# A nanobody against a YlxR family protein

The surface covered by this nanobody lay mostly along two helical stretches of a YlxR family protein from Schaalia canis, with a short piece of loop beside them. It presented a mixture of nonpolar, polar and charged side chains.

Target sequence: MKNPSTSLAEQGEGEGDAEGHPRVAPQRTCAGCGGKASRNTLIRVVANADLHLVVDSQRALPGRGAWVHPAPECVAGAQQRRALPRLLKLPGAAPVPSEEFWRELALAALSEAPTASTHE

Starting nanobody: QVQLAESGGGLVQPGGSLRLSCSASGGNFDFPLMGWYRQAPGKQRELVASILDVGVVITNYADSVKGRFTISRDNVEKRVYLEMNNLKPEDTAVYYCNAVEGFKTYWGQGTQVTVSS

The two are predicted to dock like this:
Amino acid sequence: MKNPSTSLAEQGEGEGDAEGHPRVAPQRTCAGCGGKASRNTLIRVVANADLHLVVDSQRALPGRGAWVHPAPECVAGAQQRRALPRLLKLPGAAPVPSEEFWRELALAALSEAPTASTHE
Amino acid sequence: QVQLAESGGGLVQPGGSLRLSCSASGGNFDFPLMGWYRQAPGKQRELVASILDVGVVITNYADSVKGRFTISRDNVEKRVYLEMNNLKPEDTAVYYCNAVEGFKTYWGQGTQVTVSS
């Protein structure tokens, strides 16, 4: 019928349903450890209009995303490597990520971590 | 080279208390993430508590120790602590300090905690 529009967009923007990939969601690289995982298992971080970082817990905010495993080690790695501003391609004049942002990210990582990891 | 050393373990009666200390030497004490793990005979090493300091301090605890154990750190003295209260026989294990920097993980040699009458 009408199929002209979507071939370009389906690669990156059409959304998450890559044809050659039978898995549920596209793979993303964790800013903390560098490992790849399904984006559904990662915490999304974006920059707002003022270039402050925010945790996008519902994966609904517009813009480029960066991704972090829900694990303290990956939050610490992302902070220590200063990976989030780089992956979000923020200009050098952008604000340093705030203490409130790091608190939100750390709390999100703790609340989303599988409880089975602490089960004996 | 970074070296971690645990101390404060020992034998204690059920219901008792111990305070573990972990000191770091041989480098800068600039670890955003430090923690305590434990391993009982025949079991896998498990997380007990972690402390993340990235301009704010966030702690995390295993469910089995919540309300009884408290992790803290002292960046001036270059130490991390585990205050253990209301100890139970199930807490018997070798306790290990760890520290994480840039995806490298450093471990201490461990300190034995035994909870027995």

Every effect described here came from an assessment of a predicted interface, so both structures and outcomes were computed rather than measured. Each variant was built from the best design so far, called the working design, and compared with it. Swapped residues always belonged to the nanobody, and numbering ran sequentially along each chain, without an antibody scheme.

## CDR2 and its neighbouring loops

The first variant had glutamine in place of Pro32, arginine in place of Leu33, isoleucine in place of Leu52 and tyrosine in place of Val54, and was predicted to weaken binding. Neither it nor the starting nanobody could be placed reliably on the target, so no contact explained the loss.

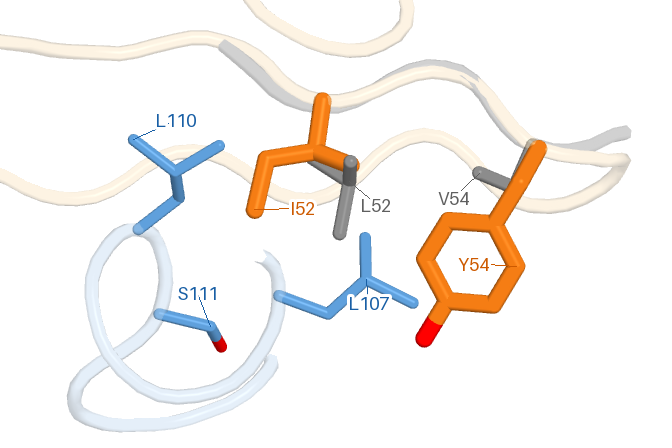
Tyrosine in place of Val54 and isoleucine in place of Leu52 near target Leu107, Leu110 and Ser111, with old side chains gray, new ones orange and target residues blue. In every panel, a dashed line is a polar contact in that particular model; the discussion ignores those that don't recur across predictions.

Aspartate in place of Ser50, with leucine in place of Gly55, was predicted to impair binding. These swaps added charge and bulk to CDR2, but the nanobody's position remained too uncertain to interpret them.

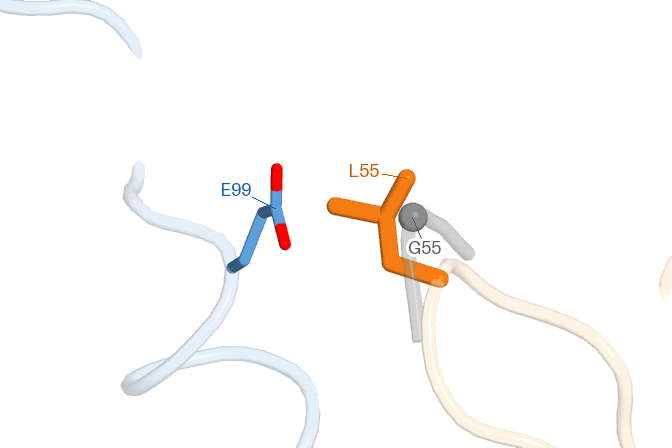
Leucine in place of Gly55, with target Glu99.

Putting phenylalanine in place of both Gly55 and Val56 was predicted to weaken binding. Two adjacent aromatic rings offered ample nonpolar surface, yet no well-defined complex emerged. The starting nanobody remained the working design.

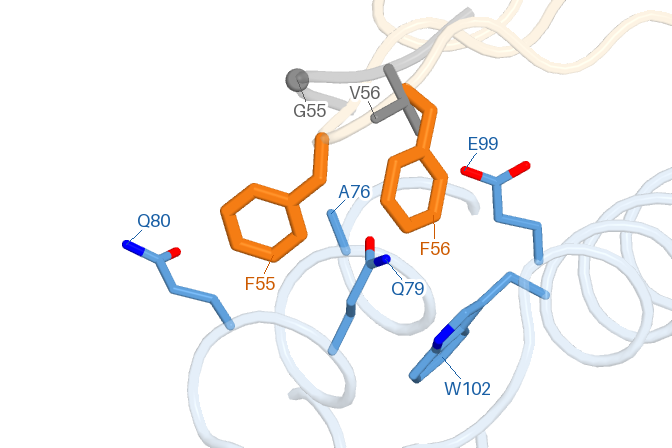
Phenylalanine in place of Gly55 and Val56, with target Ala76, Gln79, Gln80, Glu99 and Trp102.

A variant with glutamine in place of Asp30, alanine in place of Val56, methionine in place of Thr59 and glutamine in place of Phe103 was predicted to strengthen binding greatly. The nanobody now took up a definite position, with its Ala56 against target Arg103 and its Gln103 grazing target Cys33. Its Gln30 and Met59 made no consistent contact. The smaller side chain at 56 may have let CDR2 settle against the helix, although no swap was tested alone. All four entered the working design.

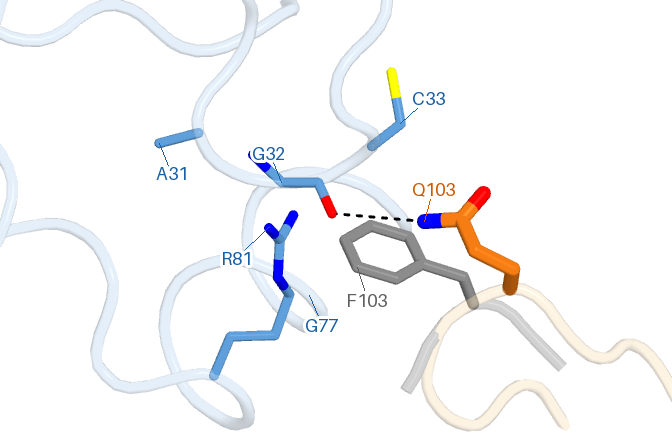
Glutamine in place of Phe103, with target Gly32, Cys33, Gly77 and Arg81.

Methionine in place of Val54 and glutamate in place of Gly55 were together predicted to impair binding severely. Val54 had nestled against target Val75, Ala76 and Gln79, and Gly55 had lain just within reach of target Glu99. The variant had no reliable placement. A longer side chain at 54 may have crowded the helix, and the new glutamate may have been repelled by target Glu99.

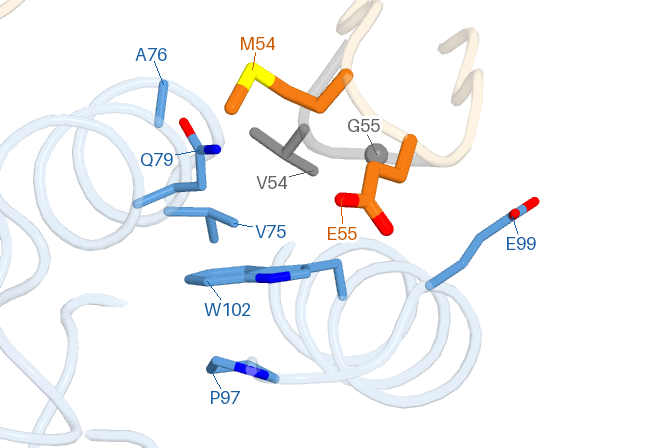
Methionine in place of Val54 and glutamate in place of Gly55, with target Val75, Ala76, Gln79 and Glu99.

## The target loop and the two helices

The next variant carried aspartate in place of Gln30, asparagine in place of Asp53, threonine in place of Met59 and phenylalanine in place of Gln103, and was predicted to weaken binding. The restored ring lay against target Gly32, Cys33, Glu73 and Cys74, where glutamine had only brushed Cys33. The other positions made no lasting contact before or after, so the contacts did not explain the loss. This variant still docked while differing from the start only by Asn53 and Ala56, a hint that Ala56 helped define the complex.

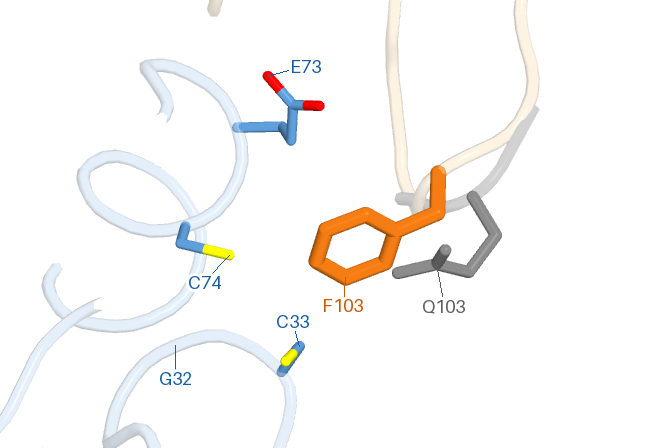
Phenylalanine in place of Gln103, with target Gly32, Cys33, Glu73 and Cys74.

With methionine in place of Gln30 and leucine in place of Ile58, binding was predicted to weaken. Nanobody position 30 still had no steady partner. Leu58 kept isoleucine's contacts with target Arg103 and Ala106 and also reached Leu107 and Leu110. Touching more of the helix was therefore no guarantee of a gain, and the cause of the decline remained unclear.

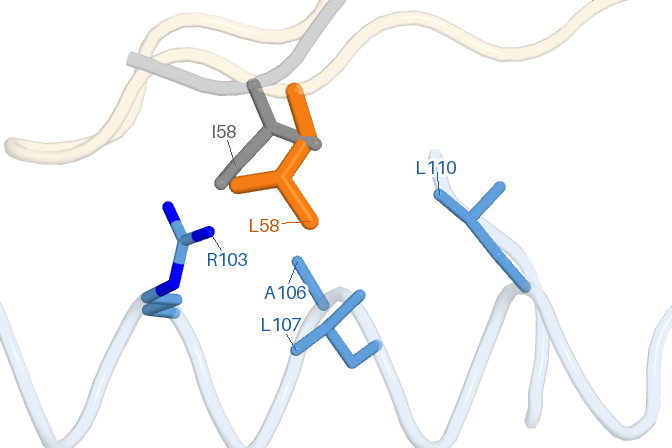
Leucine in place of Ile58, with target Arg103, Ala106, Leu107 and Leu110.

Phenylalanine in place of both Val100 and Gln103 was predicted to improve binding. Phe100 rested on target Glu73, which valine had scarcely reached, and Phe103 covered target Gly32, Cys33 and Gly77. The nanobody's Ile58 also gained contact with target Leu107. Glycines leave the backbone accessible, which plausibly suited a flat ring. Both swaps joined the working design. Since Phe103 had also appeared in a losing variant, its contribution could not be assumed from this pair.

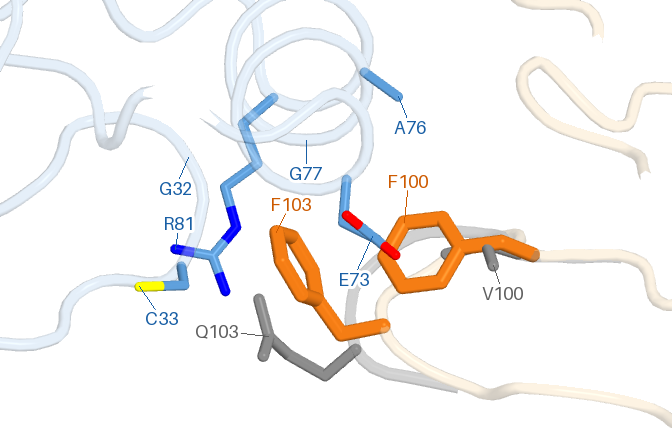
Phenylalanine in place of Gln103 and Val100, with target Gly32, Cys33, Glu73, Ala76, Gly77 and Arg81.

Phenylalanine in place of Leu52, isoleucine in place of Val54, leucine in place of Ile58 and valine in place of Glu101 were predicted to weaken binding sharply. Leu52 had sat on target Pro72, Val54 among target Val75, Ala76, Gln79 and Trp102, and Ile58 along target Arg103, Ala106 and Leu107. Glu101 had lightly touched target Gln80. The variant could not be docked with confidence, perhaps because the enlarged CDR2 side chains overfilled an already close fit.

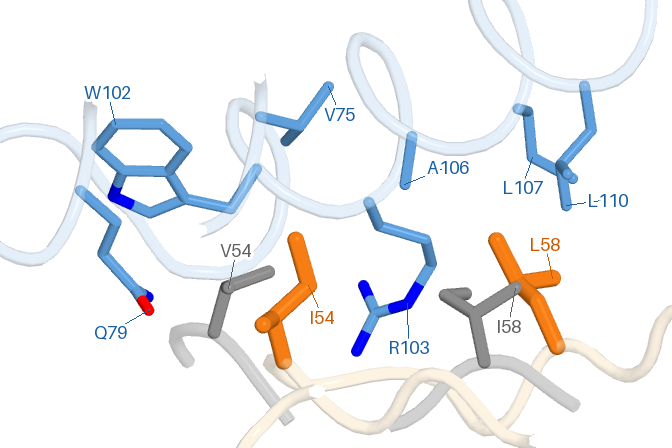
Isoleucine in place of Val54 and leucine in place of Ile58, with target Val75, Gln79, Trp102, Arg103, Ala106 and Leu107.

## CDR3 beside target Gln80 and Arg81

A variant combining lysine in place of Gln30, phenylalanine in place of Leu33, histidine in place of Gly102 and asparagine in place of Phe103 was predicted to impair binding greatly. In the working design, Gln30 had skimmed target Gln80, Leu33 had covered target Pro72 and Glu73, and the Gly102 backbone had hydrogen-bonded to target Gln80. No dependable complex remained. Losing the ring over the target loop or crowding Pro72 could each have contributed.

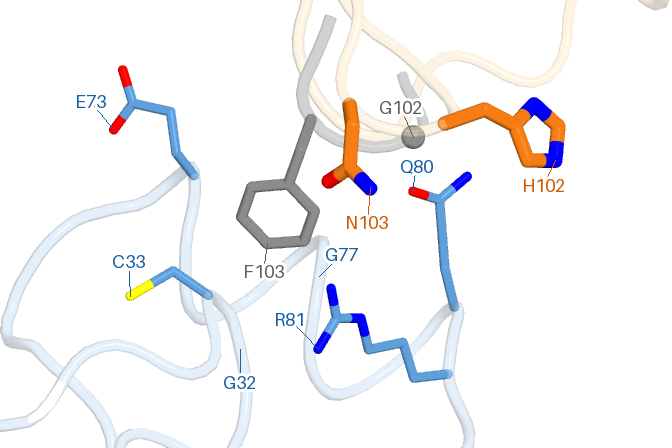
Asparagine in place of Phe103 and histidine in place of Gly102, with target Gly32, Cys33, Gly77, Gln80 and Arg81.

Serine in place of Glu101, with aspartate in place of Gly102, was predicted to strengthen binding. Ser101 formed a hydrogen bond to target Gln80, which glutamate had hardly touched. Asp102 retained the backbone hydrogen bond to that glutamine and added a salt bridge with target Arg81, while the nanobody's Phe103 gained contact with target Cys74. Short polar side chains apparently suited this end of the helix, though their separate shares were unknown. Both swaps were carried into the working design.

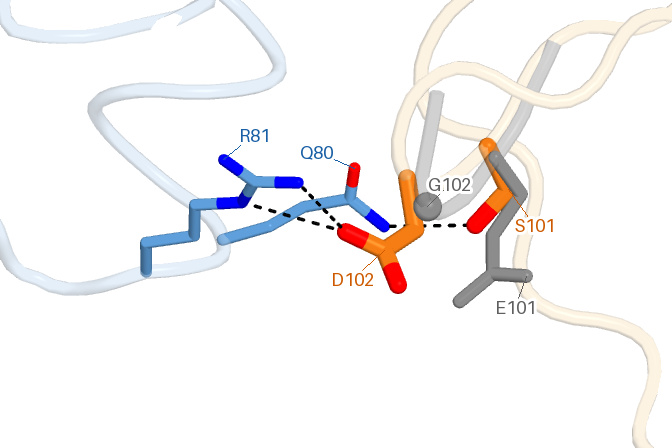
Aspartate in place of Gly102 and serine in place of Glu101, with target Gln80 and Arg81.

## Nonpolar side chains of CDR2 and CDR3

Leucine in place of Ile58 and isoleucine in place of Phe100 were predicted to weaken binding markedly. Leu58 again extended to target Leu110. Ile100 only grazed target Glu73, whereas the ring had lain on both Glu73 and Ala76. The smaller, branched side chain probably left that patch poorly covered, although Leu58 had appeared only in losing variants and may have shared responsibility.

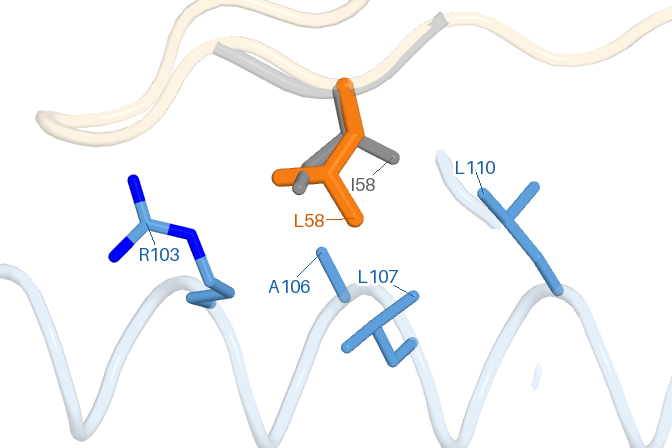
Leucine in place of Ile58, with target Arg103, Ala106, Leu107 and Leu110.

Tryptophan in place of Ile58, paired with asparagine in place of Phe100, was predicted to impair binding severely. The nanobody no longer had a clear position on the target. Tryptophan may have been too bulky for isoleucine's place against target Arg103, Ala106 and Leu107, while a small amide probably could not replace the ring over target Glu73 and Ala76.

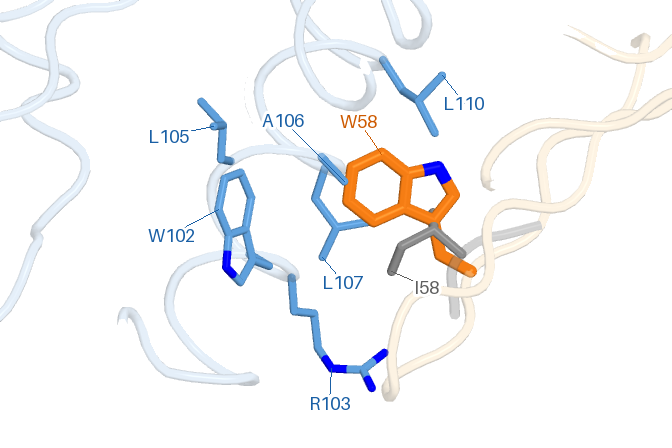
Tryptophan in place of Ile58, with target Trp102, Arg103, Ala106, Leu107 and Leu110.

With aspartate in place of Gln30 and proline in place of Val54, binding was predicted to weaken greatly. Position 30 kept its marginal contact with target Gln80. Pro54 stayed against target Gln79 and Trp102 and gained a backbone hydrogen bond to Gln79, but lost Ala76. The whole nanobody shifted: its Leu52 reached target Ala106, its Ala56 exchanged target Trp102 for Glu99, and its Phe103 left target Glu73. Proline's constrained backbone may have reshaped CDR2 at a cost that the new bond did not repay.

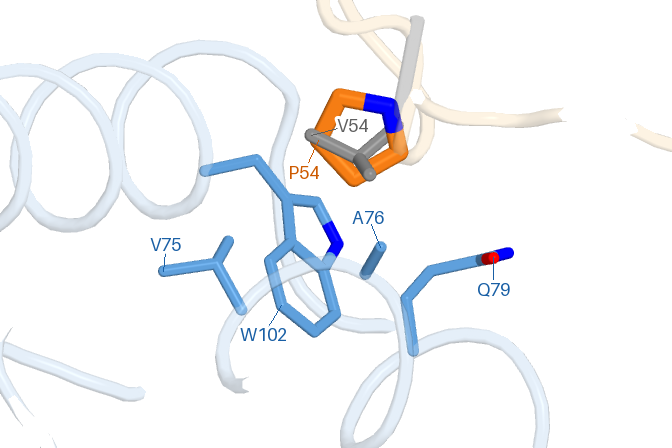
Proline in place of Val54, with target Val75, Ala76, Gln79 and Trp102.

Isoleucine in place of Leu52 and alanine in place of Ser101 were predicted to impair binding heavily. Ile52 touched target Val75 as well as Pro72, but alanine, lacking a hydroxyl, lost the hydrogen bond to target Gln80. Elsewhere, Ile58 came away from target Ala106, and Phe103 from target Glu73 and Cys74. Either the missing bond or the altered branching at 52 could have loosened the wider fit.

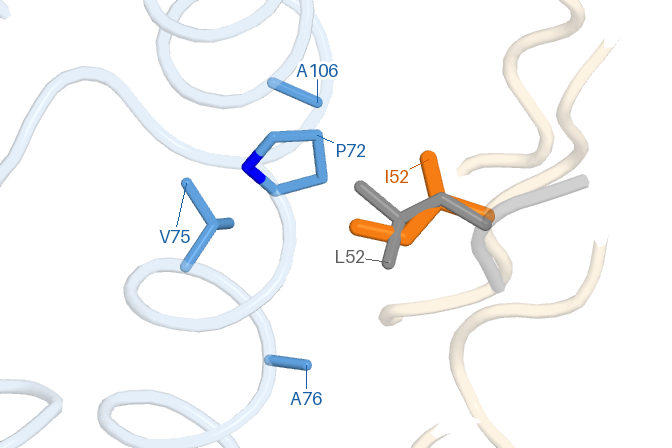
Isoleucine in place of Leu52, with target Pro72, Val75, Ala76 and Ala106.

A variant with methionine in place of Phe100 and leucine in place of Phe103 was predicted to weaken binding sharply. Met100 kept target Glu73 but lost Ala76, which the nanobody's Leu52 now touched. Leu103 retained target Cys33 and Arg81 while giving up Gly32, Glu73, Cys74 and Gly77. Both replacements were hydrophobic, suggesting that the breadth and flatness of at least one ring had mattered.

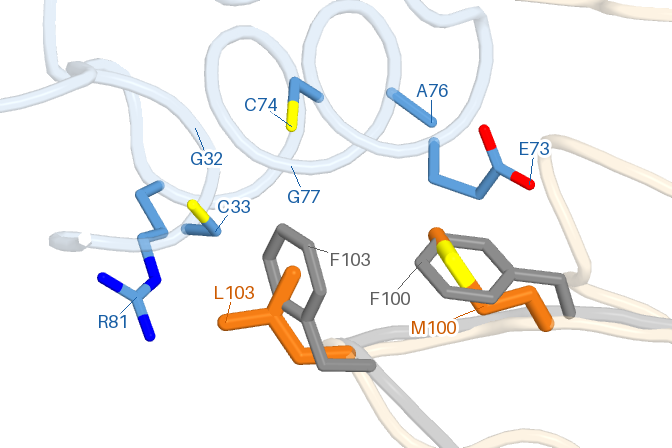
Leucine in place of Phe103 and methionine in place of Phe100, with target Gly32, Cys33, Glu73, Cys74, Ala76, Gly77 and Arg81.

## The interface as a whole

The best design overall was the variant that introduced Ser101 and Asp102. It also carried Gln30, Ala56, Met59 and Phe100, with the original Phe103 restored. Together, these swaps were predicted to strengthen binding greatly over the start, and the interface was modelled with confidence.

Final nanobody: QVQLAESGGGLVQPGGSLRLSCSASGGNFQFPLMGWYRQAPGKQRELVASILDVGAVIMNYADSVKGRFTISRDNVEKRVYLEMNNLKPEDTAVYYCNAFSDFKTYWGQGTQVTVSS

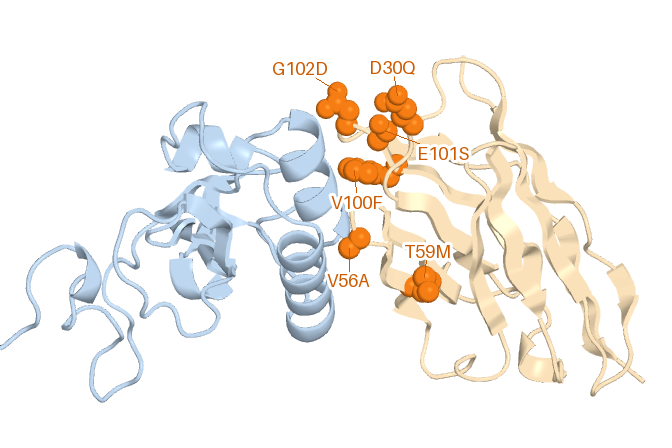
The final complex, with the target pale blue, the nanobody pale orange and side chains that differed from the start as orange spheres.

In CDR3, the predictions favored aromatic rings flanking a short polar pair. Phe100 covered target Glu73 and Ala76, and Phe103 spanned the target's Gly32 and Cys33 and the adjoining helix. Between them, Ser101 and the Asp102 backbone hydrogen-bonded to target Gln80, while the aspartate's charge met target Arg81.

In CDR2, they favored small to medium aliphatic side chains: Leu52 on target Pro72, Val54 among target Ala76, Gln79 and Trp102, Ala56 against target Trp102 and Arg103, and Ile58 along target Arg103, Ala106 and Leu107. In CDR1, Pro32 lay on target Ala76 and Gln80, and Leu33 on target Pro72 and Glu73. Framework Asn60 reached target Leu110.

Because swaps always came in groups, preferences at single positions remained inferences. On that footing, the predictions favored keeping both CDR3 rings, the serine hydroxyl and Gly55, and avoiding extra bulk, proline or altered branching in CDR2, even where a swap reached more of the target.